The target is a DUF4258 domain-containing protein from Methanosarcinales: MNIKQEINLRLNNLKHTIHALKEEASDGITAEQLENALKSGFEVIEEYTDDPRGISCMVLCSIAGKPVHVVCAPHEDALIIITVYIPDASKWTDNYKKRK

The starting design is a 93-residue minibinder: QRERERARREFEEALRRVKEEMFELVEALAKLRAKIIRRGNEALEALMRVFIRYLEKAEERLDRARSAEELRRLLSEVRQGFQAFKEIARALQ

This is the structural model for those sequences.
């Protein structure tokens, strides 16, 4: 599976988990900002194959000049947004692409 | 054996339905939140955070449900809570 291609196919149909919505609200990120950021460009920085529902991944994108990590999974015709956060610079290197 | 299989299928169908409706509700909340933020209403933003916390707890109950009846009751409660939230939100605008 080419996870980046699967994400690109689903960028017009994001569906948020309750956890993701809570994190978006805490960080002041709207669903529209997230959709626009992903459409403007993202990089897959980690892939997770342990999920019984299929592959999920973490992508890096930018919102208002800030780095944002998005954990998401393609599922049916949607992109499920599982977790969204602004990464802690003390825990990430390589411009927020690699764990320290 | 056949009755256990039927009960399992009924539970799985109820679970699928509840999950689908929860996703639809969350999508409606995301759209409503965008409108709330554009207006800059701090009280309404605070109400939204409280309701999101409520839904997080409801999801924990969904994960612990052991029967189709529990799932249907949970969904009914969440629907009523969302209606109440919308009424309060309307009054705050």
């Amino acid at each position: 599976m080419n996870i980046k291609q699967e994400i690109n196919l689903r960028l017009n149909n994001l569906k948020h988990t309750i956890h993701a919505l809570k994190e978006e609200a805490s960080d002041g990120i709207t669903a529209e900002q997230l959709e626009n950021a992903l459409k403007s460009g993202f990089e897959v920085i980690e892939e997770y194959t342990d999920d019984p529902r299929g592959i999920s991944c973490m992508v890096l994108c930018s919102i208002a000049g800030k780095p944002v990590h998005v954990v998401c999974a393609p599922h049916e015709d949607a992109l499920i947004i599982i977790t969204v956060y602004i990464p802690d610079a003390s825990k990430w290197t390589d411009n927020y692409k690699k764990r320290k | 054996q056949r009755e256990r299989e039927r009960a399992r299928r009924e539970f799985e169908e109820a679970l699928r339905r509840v999950k689908e409706e929860m996703f639809e509700l969350v999508e409606a909340l995301a759209k409503l939140r965008a409108k709330i933020i554009r207006r800059g209403n701090e009280a309404l933003e605070a109400l939204m955070r409280v309701f999101i916390r409520y839904l997080e707890k409801a999801e924990e109950r969904l994960d612990r449900a052991r029967s189709a009846e529990e799932l249907r009751r949970l969904l009914s409660e969440v629907r009523q809570g969302f209606q109440a939230f919308k009424e309060i939100a309307r009054a705050l605008q």

The site on the target runs from a strand (Lys15, His16) through Thr17 into a helix bearing Ile18, His19, Leu21, Lys22, Glu24, Ala25 and Ser26. It also takes in the loop from Gly28 to Thr30, the helical Ala31, and Ile80 on another strand. All structures and outcomes here are computed, and none rests on a binding measurement. The starting design, our current lead at the outset, has no reliable placement on the target.

The first candidate puts arginine in place of the binder's Ile37 and lysines in place of Leu55 and Glu56. It is disfavored by the calculation. The swaps add positive charge and remove hydrophobic side chains, but neither design docks convincingly, so contacts cannot explain the result.

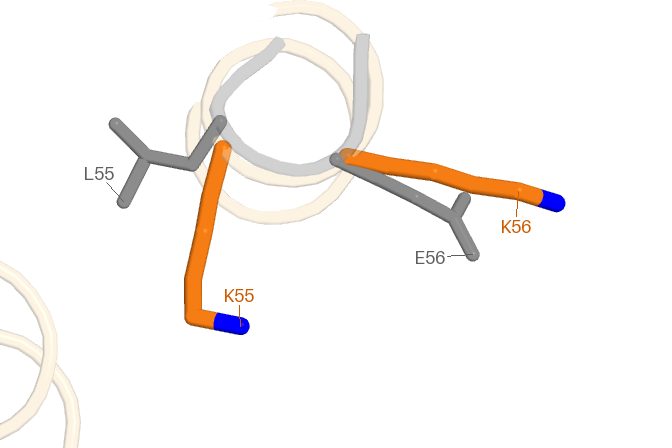
Lysines in place of Leu55 and Glu56, with the old binder laid onto the new pose; old side chains are gray, new ones orange, and target residues, here too distant to draw, blue. Here and below, any dashes link polar atoms that lie close in one sampled model; the discussion ignores those that don't recur across predictions.

Methionine in place of Phe23, tyrosine in place of Arg53 and arginine in place of Leu55 are together disfavored. The binder's position remains uncertain, and no single swap can be blamed.

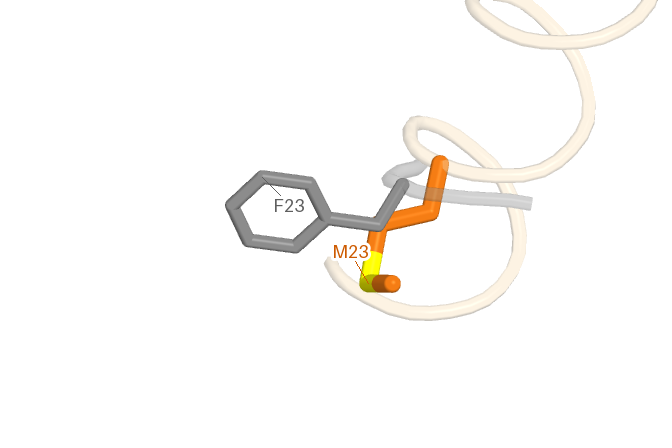
Methionine in place of Phe23, with the old binder laid onto the new pose and no target residue near enough to draw.

With tryptophan in place of Leu29, on the binder's first helix, the design is disfavored. The indole ring may be too bulky here, though there is no dependable pose to confirm it.

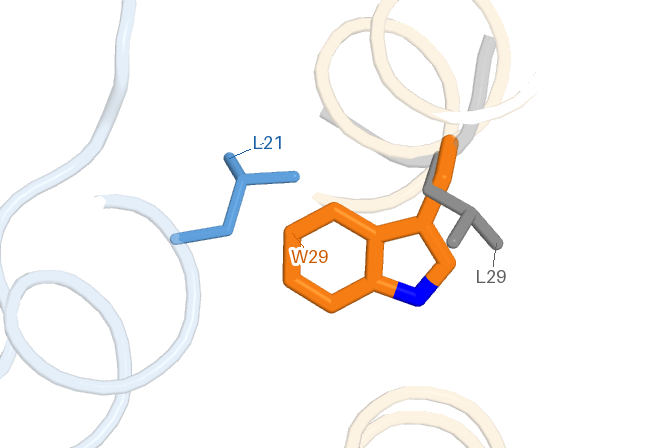
Tryptophan in place of Leu29, with target Leu21.

Phenylalanine in place of Glu59, on the second helix, leaves the calculation indifferent. Trading a charge for an aromatic ring does not settle the binder on the target, and the starting design remains the current lead.

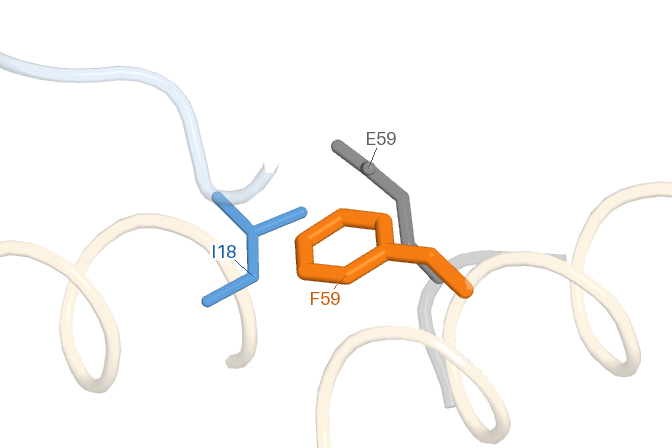
Phenylalanine in place of Glu59, with target Ile18.

Glutamate in place of Val26, on the first helix, is disfavored. A carboxylate is costly to bury where a small hydrophobic group could fit, but without a trustworthy pose that explanation is conjecture.

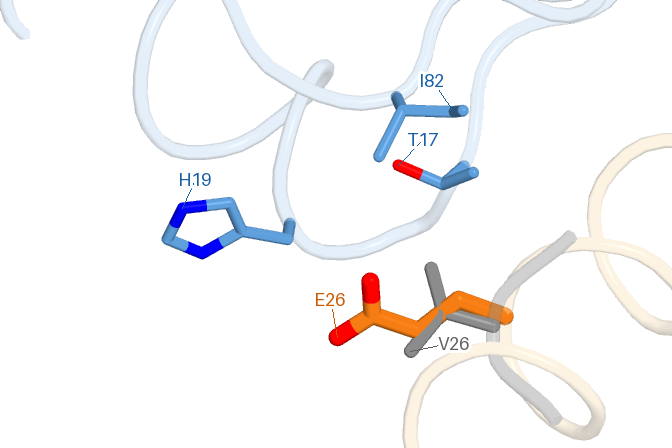
Glutamate in place of Val26, with the old binder laid onto the new pose, and target Thr17, His19 and Ile82.

Leucine in place of Glu56, on the second helix, is favored by the calculation. The binder now takes a defined position, with Leu56 resting against target Ile18 and Lys22. Leucine probably suits this spot because both the isoleucine and the hydrocarbon stem of the lysine offer nonpolar surface. This candidate becomes the current lead.

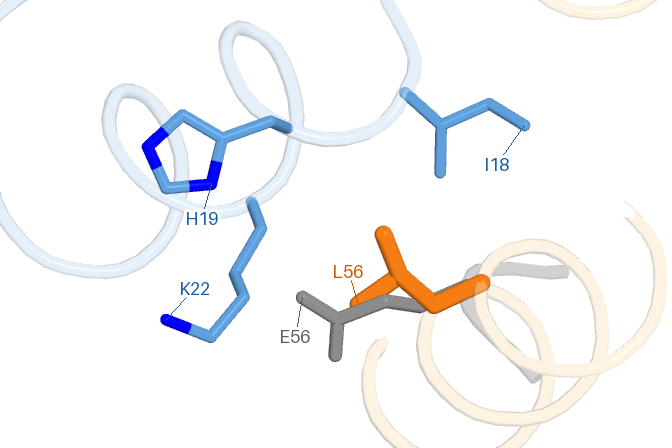
Leucine in place of Glu56, with target Ile18, His19 and Lys22.

The next candidate has alanine in place of Met22 and glutamate in place of Arg53. The calculation strongly favors it. On the first helix, Met22 only grazes target Ile18, and alanine makes no lasting contact. On the second, Arg53 has no regular partner, whereas glutamate just reaches target Lys22. Reversing the charge near that lysine may help, as may removing a flexible methionine, but their effects cannot be separated. Both swaps are kept.

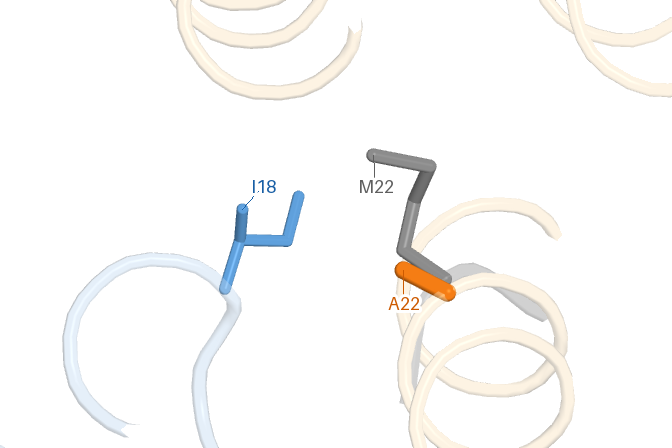
Alanine in place of Met22, with target Ile18.

Asparagine in place of Ala30, on the first helix, is favored and joins the current lead. Alanine merely brushes target Ala31, while asparagine sits against it, suggesting that the larger side chain fills a gap. One turn along, the binder's Arg33 gives up a hydrogen bond to the backbone of target Glu24 and packs against that residue instead.

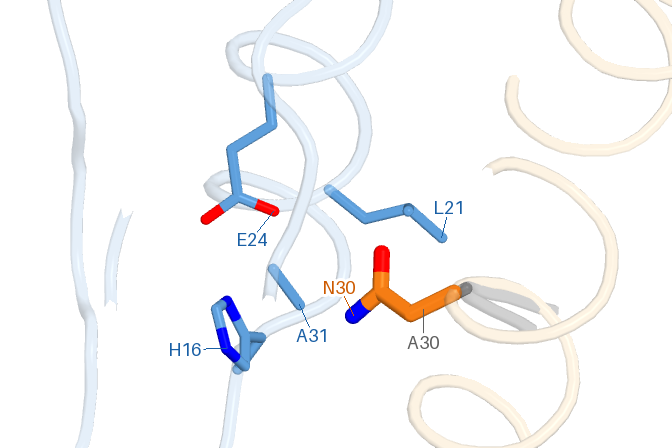
Asparagine in place of Ala30, with target His16, Leu21, Glu24 and Ala31.

Tyrosine in place of Leu29 is strongly disfavored. The leucine lies against target Leu21, and with tyrosine the binder loses its defined position. Taken with the earlier tryptophan, this suggests a space that fits an aliphatic side chain but cannot take a large aromatic ring.

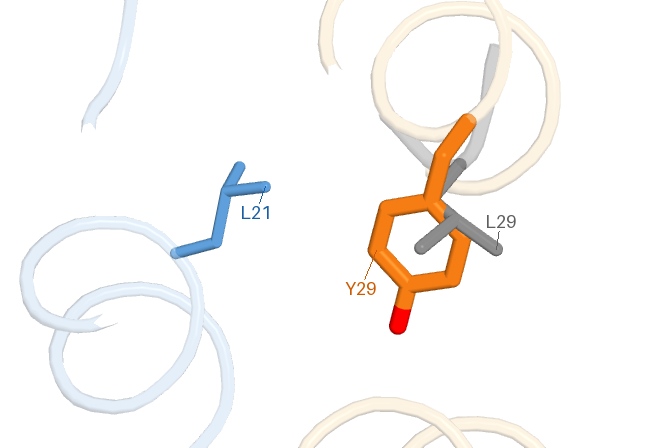
Tyrosine in place of Leu29, with target Leu21.

Histidine in place of Asn30, combined with isoleucine in place of Leu55, is heavily disfavored. Histidine keeps the contact with target Ala31, adds packing against His16 and Leu21, and hydrogen bonds to target His16 and Glu24. Isoleucine, like leucine, meets target Ile18. The binder's Glu53 settles against target Lys22, and its Arg33 trades packing on target Glu24 for the backbone hydrogen bond. These richer contacts do not explain the outcome. Burying a polar ring or putting a β-branched residue in a helix could each carry a cost.

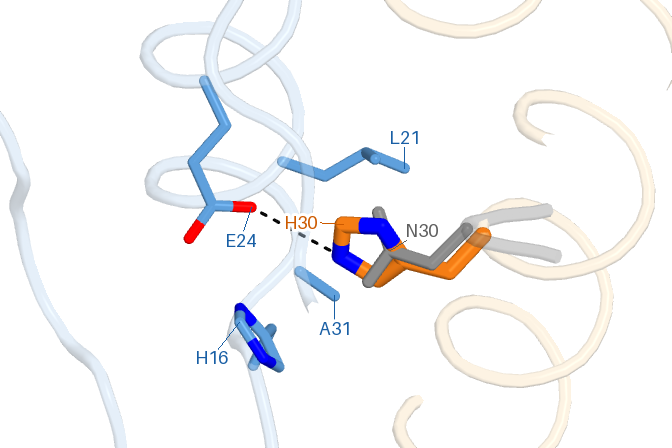
Histidine in place of Asn30, with target His16, Leu21, Glu24 and Ala31.

When valine stands in place of Glu59, the calculation strongly disfavors the design. Glutamate only skims target Ile18, yet the binder's placement becomes unreliable after the swap. Short, β-branched valine may support the helix less well than glutamate or the phenylalanine tried earlier, although that swap was made in a design with no settled pose to lose.

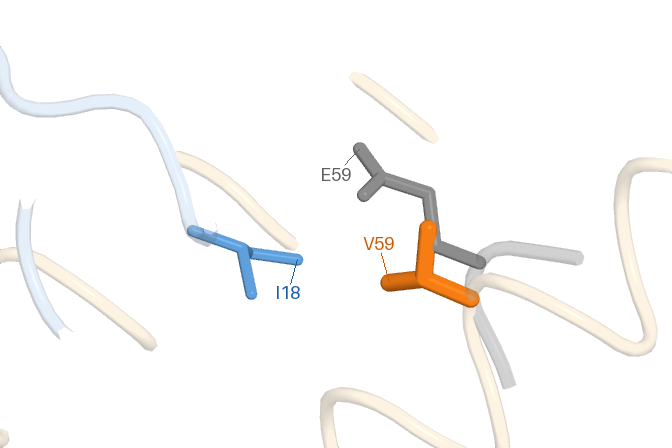
Valine in place of Glu59, with target Ile18.

Lysine in place of Glu45, on the second helix, is sharply disfavored. Glu45 has no persistent contact with the target, so no lost contact accounts for the uncertain docking that follows. The charge reversal might disturb the binder's own salt bridges or act on the target at longer range.

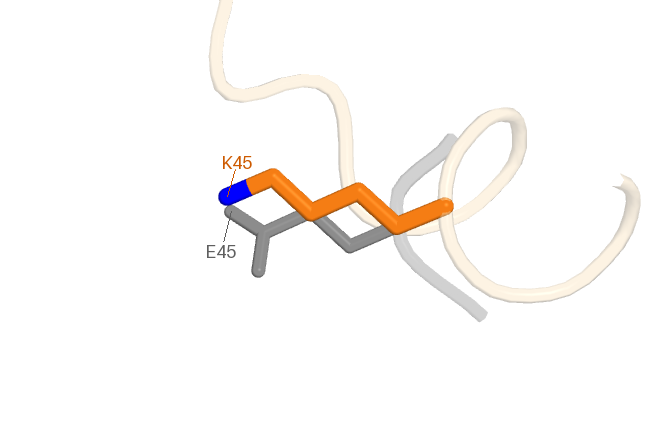
Lysine in place of Glu45, with no target residue near enough to draw.

Another candidate combines valine in place of Ala28, glutamate in place of Lys35 and phenylalanine in place of Arg49. It is favored, and all three swaps pass into the current lead. Positions 28 and 35, on the first helix, make no sustained target contact before or after. Neither does Arg49, but phenylalanine there lies against target Ala25 and Ser26, whose small side chains plausibly leave room for a ring. That packing is a reasonable explanation, though no candidate tests it alone.

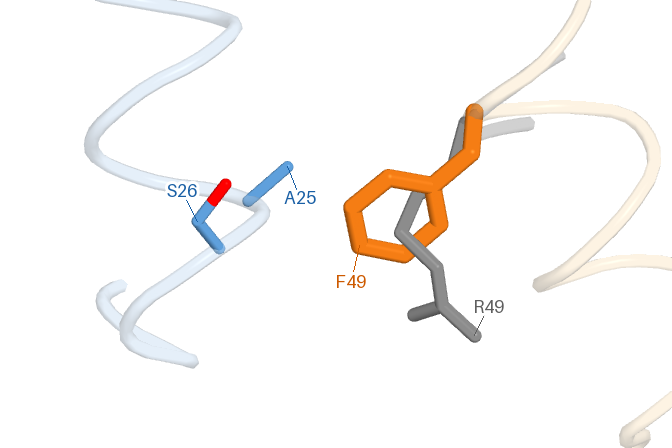
Phenylalanine in place of Arg49, with target Ala25 and Ser26.

Methionine in place of Gln1 is neither favored nor disfavored. At the binder's amino terminus, neither side chain engages the target steadily, and the glutamine stays.

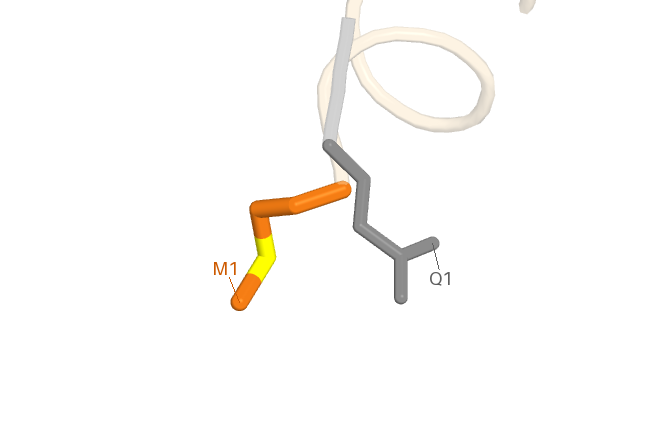
Methionine in place of Gln1, with no target residue near enough to draw.

Valine in place of Leu32, leucine in place of Ile37 and histidine in place of Glu59 make a strongly disfavored candidate. In the current lead, Leu32 has no stable target contact, Ile37 lightly touches target Thr30, and Glu59 now packs against target Ile18. The candidate cannot be placed with confidence. Disturbed packing at Ile18 is one possible cause, and a weakened first helix is another.

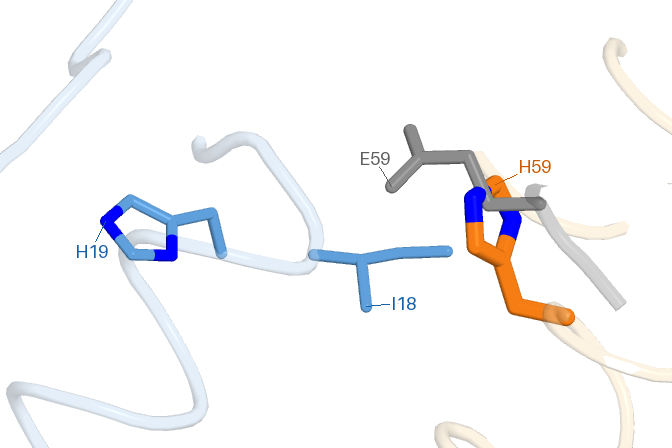
Histidine in place of Glu59, with target Ile18 and His19.

Consider glycine in place of Asn30, isoleucine in place of Leu56 and lysine in place of Glu59. The calculation disfavors this set by a wide margin. All three original residues lie on the target: Asn30 on Ala31, Leu56 on Ile18 and Lys22, and Glu59 on Ile18. No reliable pose survives. Glycine removes a side chain and loosens helices, isoleucine changes the packing shape, and lysine reverses a charge, so any of them could contribute.

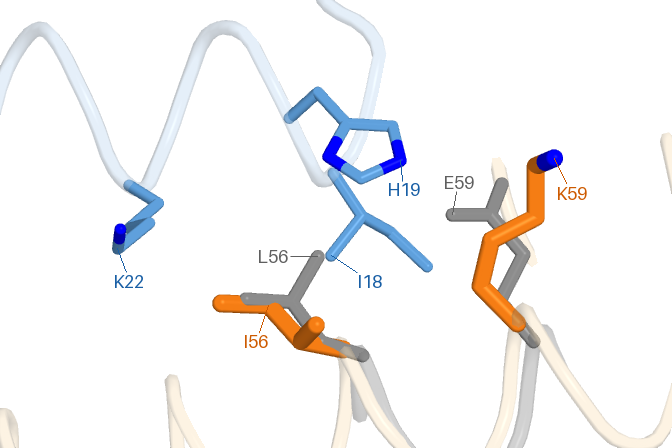
Isoleucine in place of Leu56 and lysine in place of Glu59, with the candidate laid onto the earlier design's pose, and target Ile18, His19 and Lys22.

The best design overall carries Ala22, Val28, Asn30, Glu35, Phe49, Glu53 and Leu56. It is strongly favored over the start, and its interface is predicted with confidence. Its sequence is: QRERERARREFEEALRRVKEEAFELVEVLNKLRAEIIRRGNEALEALMFVFIEYLLKAEERLDRARSAEELRRLLSEVRQGFQAFKEIARALQ

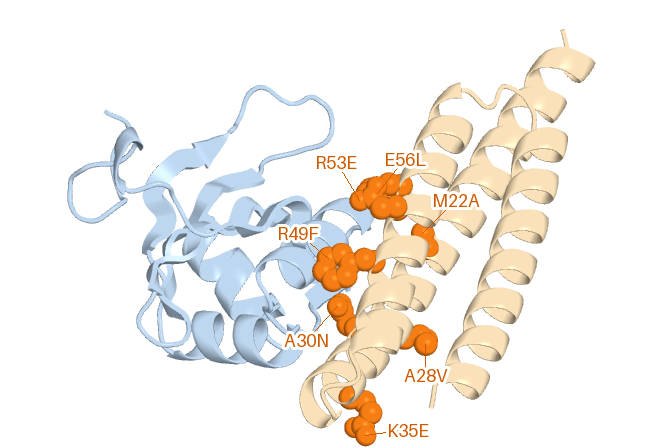
The final complex, with the target pale blue, the binder pale orange and side chains that differ from the start as orange spheres.

Against this target, the predictions favor two helices that present mostly nonpolar side chains around target Ile18 and Leu21. On the binder's first helix, aromatic Phe23 covers target Lys15, His16, Thr17 and Ile80. Compact Val26 meets target His16, Ile18 and Leu21, aliphatic Leu29 meets target Leu21, and modestly sized Asn30 reaches target Ala31. The binder's long Arg33 supplies a polar anchor: in the final model it hydrogen bonds to the backbone of target Glu24 and Ile29 while lying along Glu24 and Ala25.

On the second helix, the favored arrangement has a ring at position 49 over target Ala25 and Ser26, followed by aliphatic side chains: Ile52 against target Leu21 and Lys22, Leu55 against target Ile18, and Leu56 against target Ile18 and Lys22. Glu59 adds to the cover of target Ile18.

The predictions argue against large aromatics at binder position 29, glutamate at 26 or 56, valine at 59 and lysine at 45. Histidine or glycine at 30, isoleucine or a positive charge at 55 or 56, and histidine or lysine at 59 are also suspect, though each is tested only alongside other swaps.